# Editing a minibinder against 3-hydroxylacyl-ACP dehydratase

The target is 3-hydroxylacyl-ACP dehydratase from Pseudomonadota.

Target sequence: MSGAAQPPAAGVGHDTRPGTARGRDWIAARIPHQGDMCLLEQVHDWDDTRIRCSAHSHRNPANPLRSGGRLGVMAGIEYAAQAIAVHGALLAGADAPPAPGFLGSARGVECHVARLDDLDTELVIEAERLSGDARTLLYAFSLTAGGRLLLGGRASVVLGATPAANASS

Starting binder: DKPEEALELLRRLLKILEKLTKPDGSFDIDIVLDGYYVLFEIKNRKDPSAYKKFYVDVRPIFFRR

Predicted starting complex, target first:
């Protein structure tokens, strides 16, 4: 049905994509980050080992990670951490609240731009699980915009809410 | 338990990294959270003498007042 002017839709939403409802509201309900601290905008695709998300929050002047009016590229580590949390929520399925986890480390981090807030295109966040056990998951992550690599590295997540978390101490 | 404390910690860590690194792909950065300490290990592939490794005690962020 058409006949009314549509806003430009290029690069925003696809009516044929799986999971037409995995936008910001879905994400915010499944991670502990609230308001402007929910940095991600949409989950594009995922499987048992990987997830791809997008974000527009680097352009938000109220982004809580800005300092001196700028959003430094290292803020991308938090974008990756949120994508990893979302991936965990997708793998858990159902309406169960996500188990809390903490970013335990970021390793091999390399940055290729100074700041994110002046980028005109959406951020694309990709994370892939490399390994893991009952307590610790290891992901490789990258942030790109317009095909340009901004930040990459590996992140580990410690599963602090898992009932077995105290087994080896 | 307070999101403001976690955010302040994150802001502090990002500021440290911004001061000590350059966005030219030559730096290899490790950050490890170990209880009340954050270990930073910062390597520069083009200048090994610029290597830095240090800890930051984060308890003052959580119990500053």
């Amino acid at each position: 049905m058409s006949g009314a002017a549509q806003p430009p839709a290029a690069g925003v939403g696809h009516d044929t994509r799986p999971g037409t409802a995995r936008g910001r509201d879905w994400i915010a309900a499944r991670i502990p980050h609230q308001g402007d601290m929910c940095l991600l905008e949409q989950v594009h695709d995922w499987d048992d080992t990987r997830i791809r998300c997008s974000a527009h929050s680097h352009r938000n002047p109220a982004n809580p990670l800005r300092s001196g009016g700028r959003l430094g590229v290292m803020a991308g580590i938090e974008y990756a951490a949120q994508a990893i949390a979302v991936h965990g929520a997708l793998l858990a399925g159902a309406d169960a609240p996500p188990a809390p986890g903490f970013l335990g480390s970021a390793r091999g981090v390399e940055c290729h731009v100074a700041r994110l807030d002046d980028l005109d295109t959406e951020l694309v966040i990709e994370a892939e699980r490399l390994s893991g056990d009952a307590r610790t998951l290891l992901y490789a992550f990258s942030l790109t915009a317009g095909g340009r690599l901004l930040l990459g590295g590996r992140a580990s997540v410690v599963l602090g809410a898992t009932p077995a978390a105290n087994a080896s101490s | 338990d307070k999101p403001e404390e976690a955010l302040e910690l994150l802001r502090r860590l990002l500021k440290i990294l911004e001061k000590l690194t350059k966005p030219d792909g030559s730096f290899d950065i490790d950050i490890v959270l170990d209880g009340y300490y954050v270990l930073f290990e910062i390597k520069n592939r083009k200048d090994p003498s610029a290597y830095k490794k240090f800890y930051v005690d984060v308890r003052p962020i959580f119990f500053r007042r």

All structures and effects here come from computation, not from experiment.

## The first helix and the loop after it

The G25A mutant is predicted to bind less strongly than the starting design. The binder's G25 sits in a loop and makes a backbone hydrogen bond to the target's C111. With alanine, the binder has no reliable placement. Glycine can adopt backbone angles that other residues find costly, and this loop may depend on that.

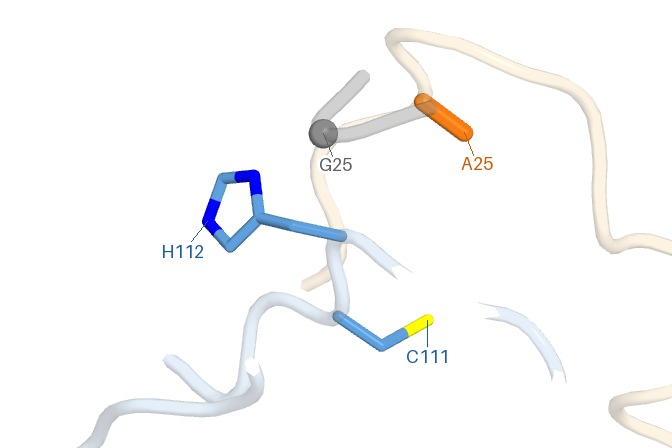
G25A laid onto the earlier pose near target C111 and H112, with the old side chain gray, the new one orange and target residues blue. Each close-up shows one of several predicted models, with close polar atoms joined by dashes; a bond that most other predictions lack is treated as absent in the text.

Should the binder carry G25Q, its affinity is expected to fall. Glutamine could add hydrogen bonds, but the docking again becomes uncertain. With small and large replacements both losing, the likely problem is giving up glycine.

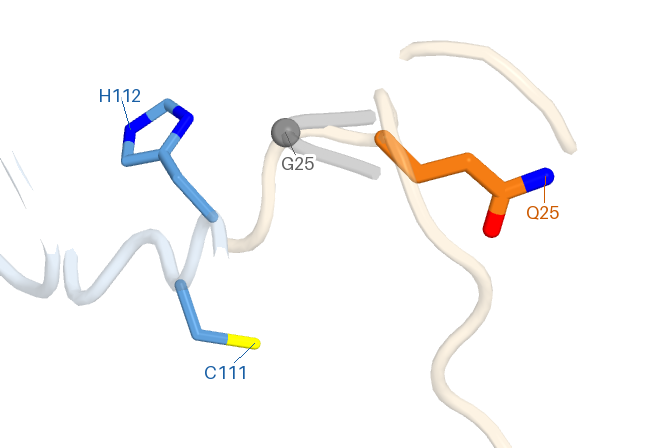
G25Q laid onto the earlier pose, with target C111 and H112.

Modeling suggests that T21L loosens binding relative to the best design so far, still the starting one. The binder's loop residue T21 only grazes target M74. Leucine might seem a good partner for methionine, but no dependable complex emerges. Perhaps the loop needs threonine's hydroxyl or smaller size.

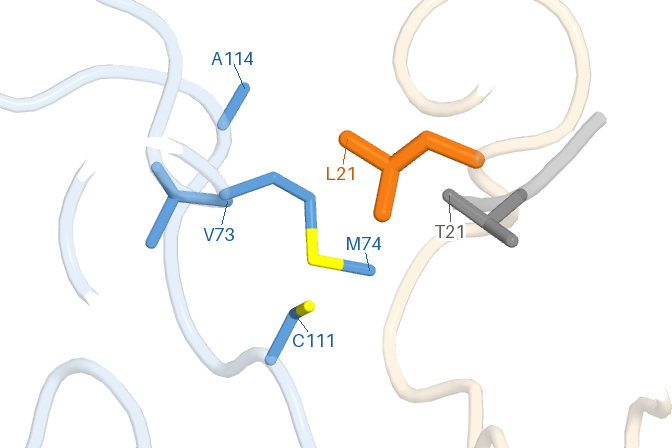
T21L with target V73, M74, C111 and A114.

The K19E mutant probably binds less strongly, by prediction. K19, in the binder's first helix, has no lasting contact with the target, yet reversing its charge leaves the placement uncertain. The contacts don't explain this.

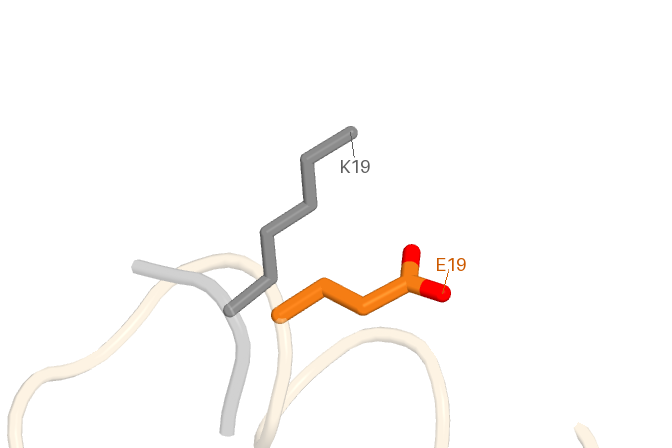
K19E, with no target residue near enough to draw.

With L14R, affinity is predicted to fall sharply. L14, on the same helix, rests against a hydrophobic patch made of target L65, M74 and A75. Arginine would push a charge into that patch, a plausible reason why the mutant finds no convincing fit.

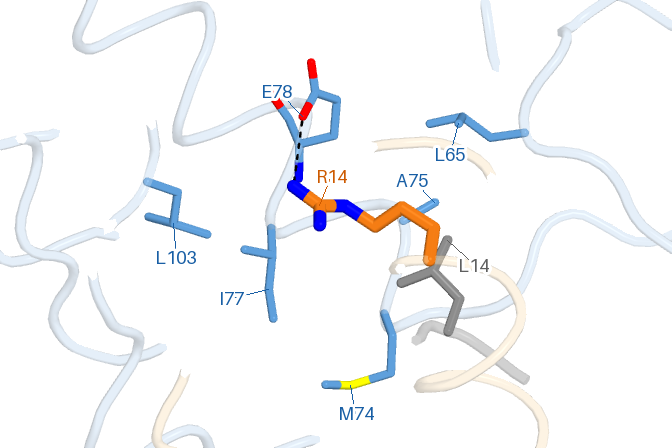
L14R with target L65, M74, A75, I77, E78 and L103.

The model suggests that L14V also loosens binding greatly, again with no reliable docking. Valine is hydrophobic, but it is shorter than leucine and less comfortable in a helix. Taken together, the two mutants suggest that this patch needs both a nonpolar side chain and leucine's reach.

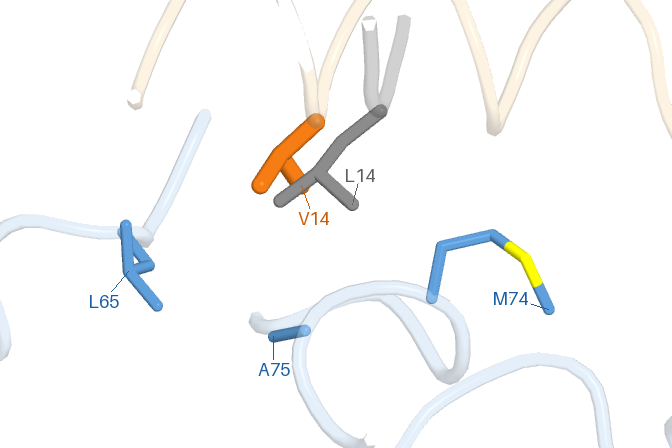
L14V with target L65, M74 and A75.

The D24I mutant is expected to bind less strongly. The binder's D24 just brushes target C111, and with isoleucine the complex is poorly defined. Aspartate often stabilizes turns, so its value may lie in shaping the loop.

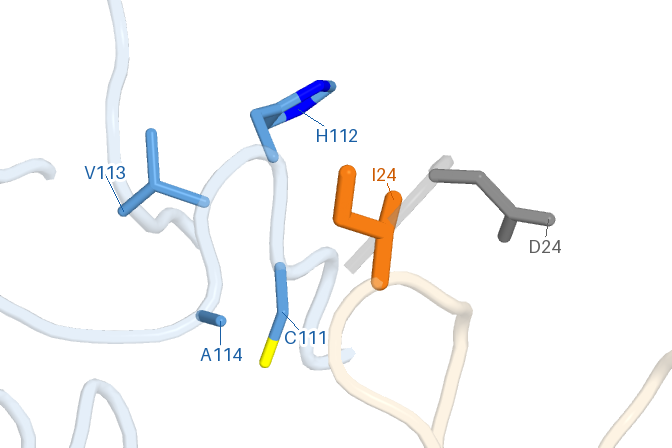
D24I with target C111, H112, V113 and A114.

Should the binder carry K22L, its predicted affinity drops. K22, in the same loop, makes only glancing contact with target C111, and the leucine version has no trustworthy placement. So slight a contact doesn't account for the loss.

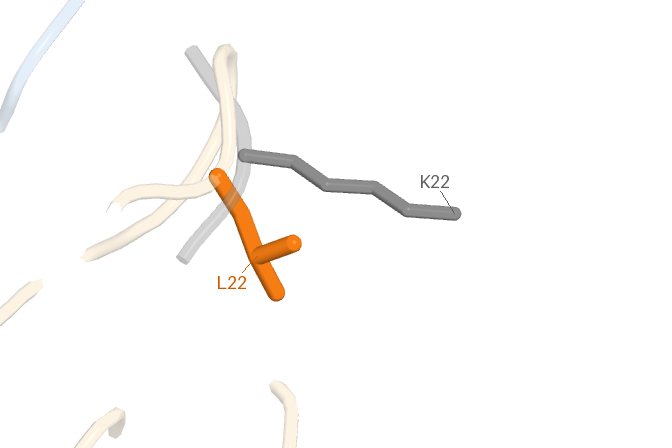
K22L, with no target residue close enough to show.

In the model, L17Y weakens binding greatly compared with the best design so far. L17 extends the binder helix's hydrophobic face onto target M74. Tyrosine's rigid ring and hydroxyl may not fit that space, and the docking becomes uncertain.

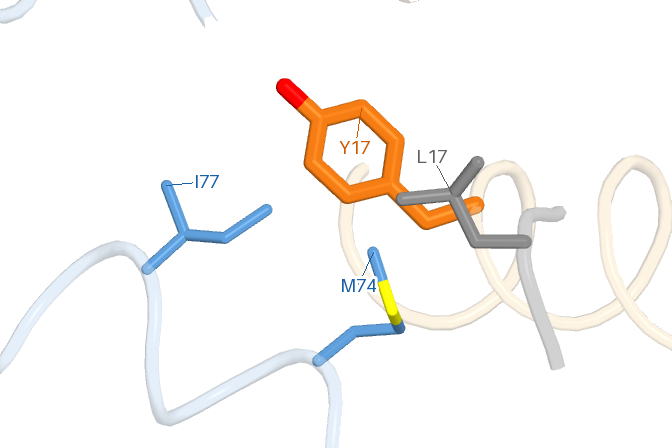
L17Y with target M74 and I77.

## The strand pairing and the helix face

The L33E mutant is predicted to bind far less strongly. L33, on the binder's first strand, lies against target G104 and shares a backbone hydrogen bond with it. Glutamate could make the same bond in principle, but no reliable complex forms. Its charge is probably a poor substitute for leucine over the exposed backbone of a glycine.

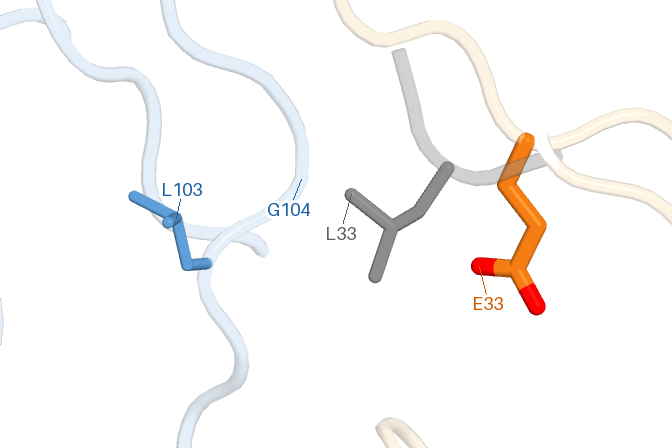
L33E laid onto the earlier pose, with target L103 and G104.

Should the binder carry A6R, its affinity is expected to rise, and this mutant becomes the best design so far. A6, early in the first helix, has no regular contact with the target. The longer arginine just reaches target G101 and T162, while binder P23 loses its packing against target V113. These small changes don't clearly explain the gain.

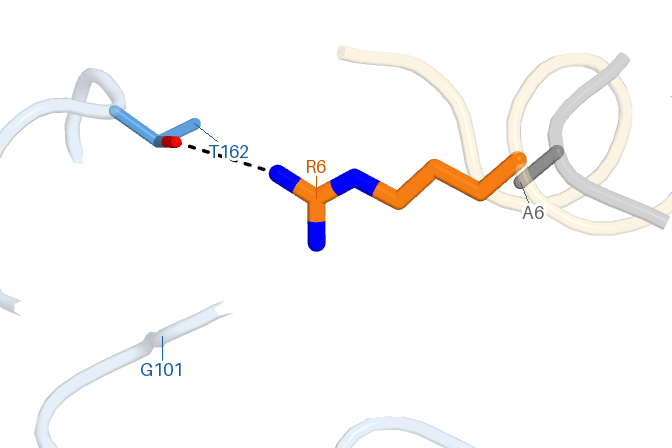
A6R with target G101 and T162.

The modeled complex suggests that R11D, added to A6R, loosens binding. R11 on the binder's helix hydrogen-bonds to the backbone of target P64. Aspartate is shorter, cannot donate that bond, and makes no lasting contact. The binder shifts, so its S26 hydrogen-bonds to target E110, its F27 meets M74 and its D28 meets R107. These new contacts apparently don't make up for the lost anchor.

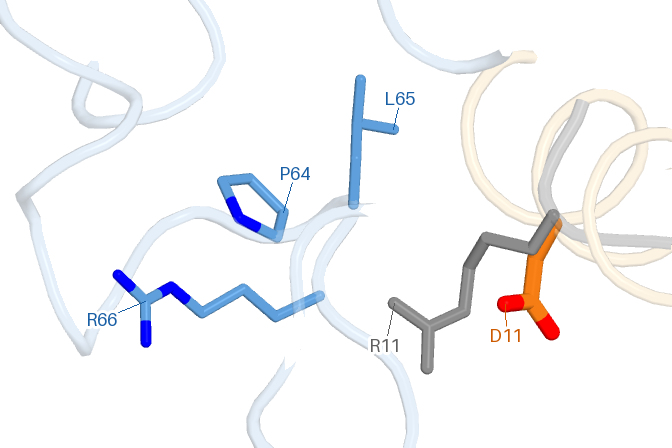
R11D with target P64, L65 and R66.

## Around the loop and along the strand

The D24L mutant, also built on A6R, is predicted to bind less strongly. In this background the binder's D24 has no stable target contact, whereas leucine settles against target H112 and V113. More contact is therefore no guarantee of a better design. As with D24I, losing a residue suited to turns may be the larger cost.

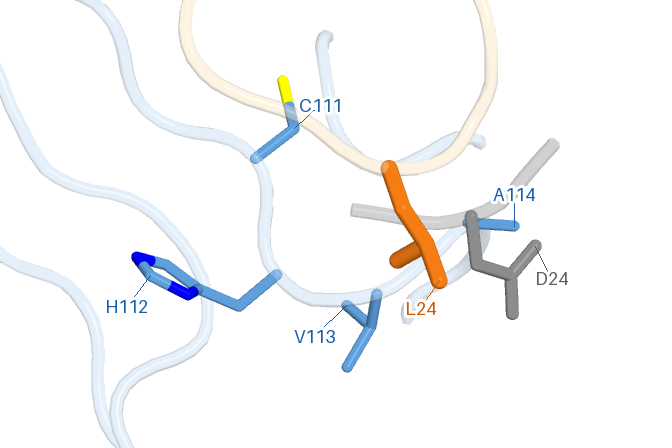
D24L with target C111, H112, V113 and A114.

With I31H, computed affinity falls steeply. The binder's I31 pairs with target A106 through a backbone hydrogen bond, and the histidine mutant has no dependable placement. Isoleucine favors strands, so a polar ring may disturb the geometry that the pairing needs.

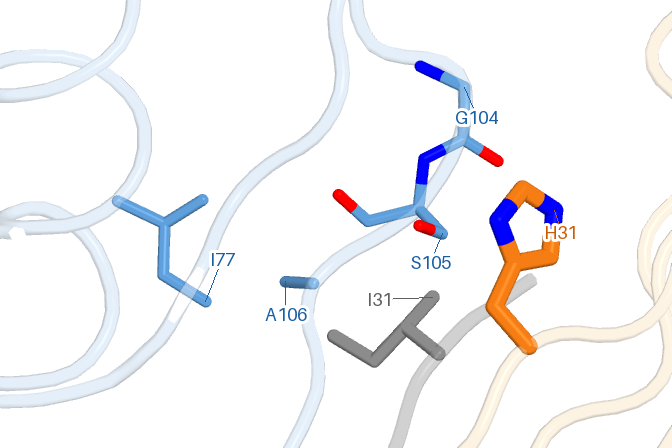
I31H laid onto the earlier pose, with target I77, G104, S105 and A106.

Modeling suggests that G25A, now on top of A6R, loosens binding versus the best design so far. Here the binder's G25 only skims target C111 and H112, while alanine makes the backbone hydrogen bond to C111. The binder also shifts, bringing its F27, D28 and I31 against target M74, R107 and L103, respectively. Alanine evidently permits the hydrogen bond, so glycine's advantage more likely lies in the loop's conformation.

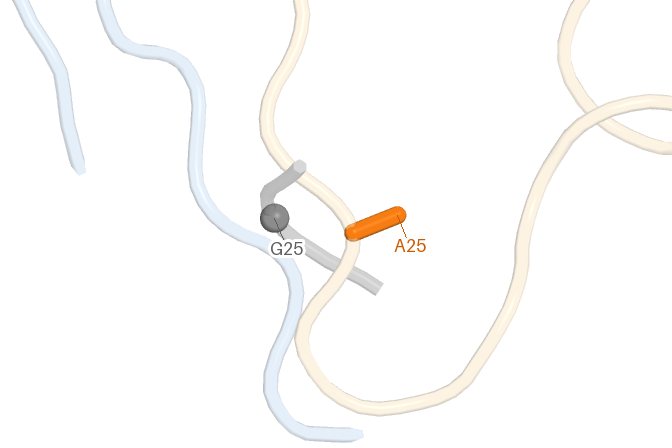
G25A, with the old binder laid onto the new pose and no target residue near enough to draw.

The I29M mutant is predicted to bind far more strongly, and A6R+I29M becomes the best design so far. On the binder's strand, I29 touches target M74 and makes backbone hydrogen bonds to G108 and V109. Methionine keeps all of these and also packs against V109 and E110, while binder P23 regains its contact with V113. The longer, unbranched side chain probably fills the space between the target's helix and strand more completely.

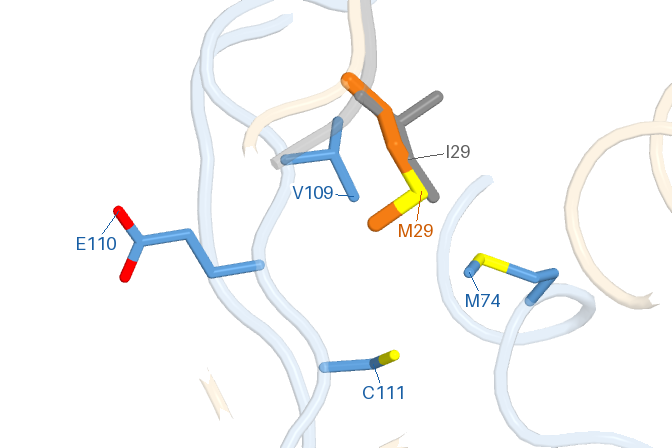
I29M with target M74, V109, E110 and C111.

Should this binder also carry D30F, its affinity is expected to fall sharply. The binder's D30 lies against target R107, a complementary charge, and hydrogen-bonds to the backbone of G108. Phenylalanine contacts S105 and R107 but loses the hydrogen bond, and the binder docks differently. The polar contact may help hold the strand in position.

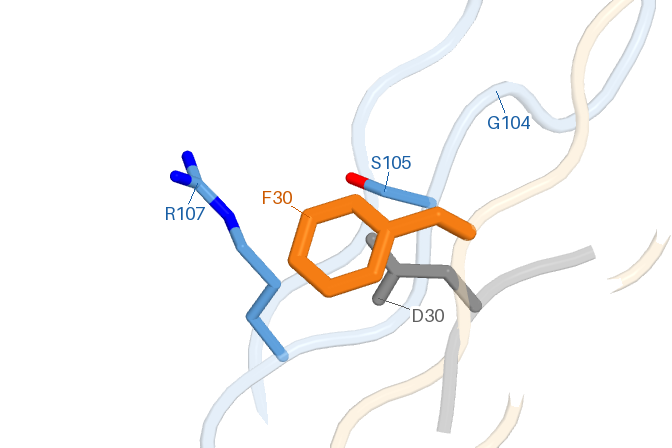
D30F, with the old binder laid onto the new pose, beside target G104, S105 and R107.

## The interface as a whole

The best design overall is A6R+I29M. Its modeled interface is confident, and it is predicted to bind far better than the starting design.

Final sequence: DKPEERLELLRRLLKILEKLTKPDGSFDMDIVLDGYYVLFEIKNRKDPSAYKKFYVDVRPIFFRR

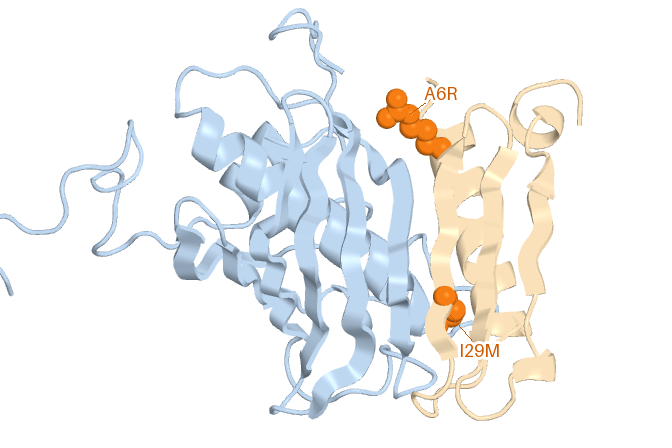
The final complex, with the target pale blue, the binder pale orange and the A6R and I29M side chains as orange spheres.

The predictions favor a binder that pairs a strand with the target's G104 to V109 stretch through binder positions 29, 31 and 33. The preferred side chains there are nonpolar: methionine at 29, isoleucine at 31 and leucine at 33. Between them, aspartate at 30 suits target R107 and G108.

They also favor a leucine-rich helix face over the neighboring hydrophobic surface. Binder L14 covers target L65, M74 and A75, and L17 adds to the contact with M74. L7 and L10 contribute packing too, though neither is varied here. At the edges, arginine at 11 anchors the helix to the backbone of target P64, and arginine at 6 helps for less obvious reasons.

In the loop, the models prefer glycine at 25 and the original polar residues at 21, 22 and 24. They argue against making that loop more hydrophobic, putting glutamate at 19, placing charged or polar groups at 14, 31 or 33, shortening L14, or introducing aromatic bulk at 17 or 30.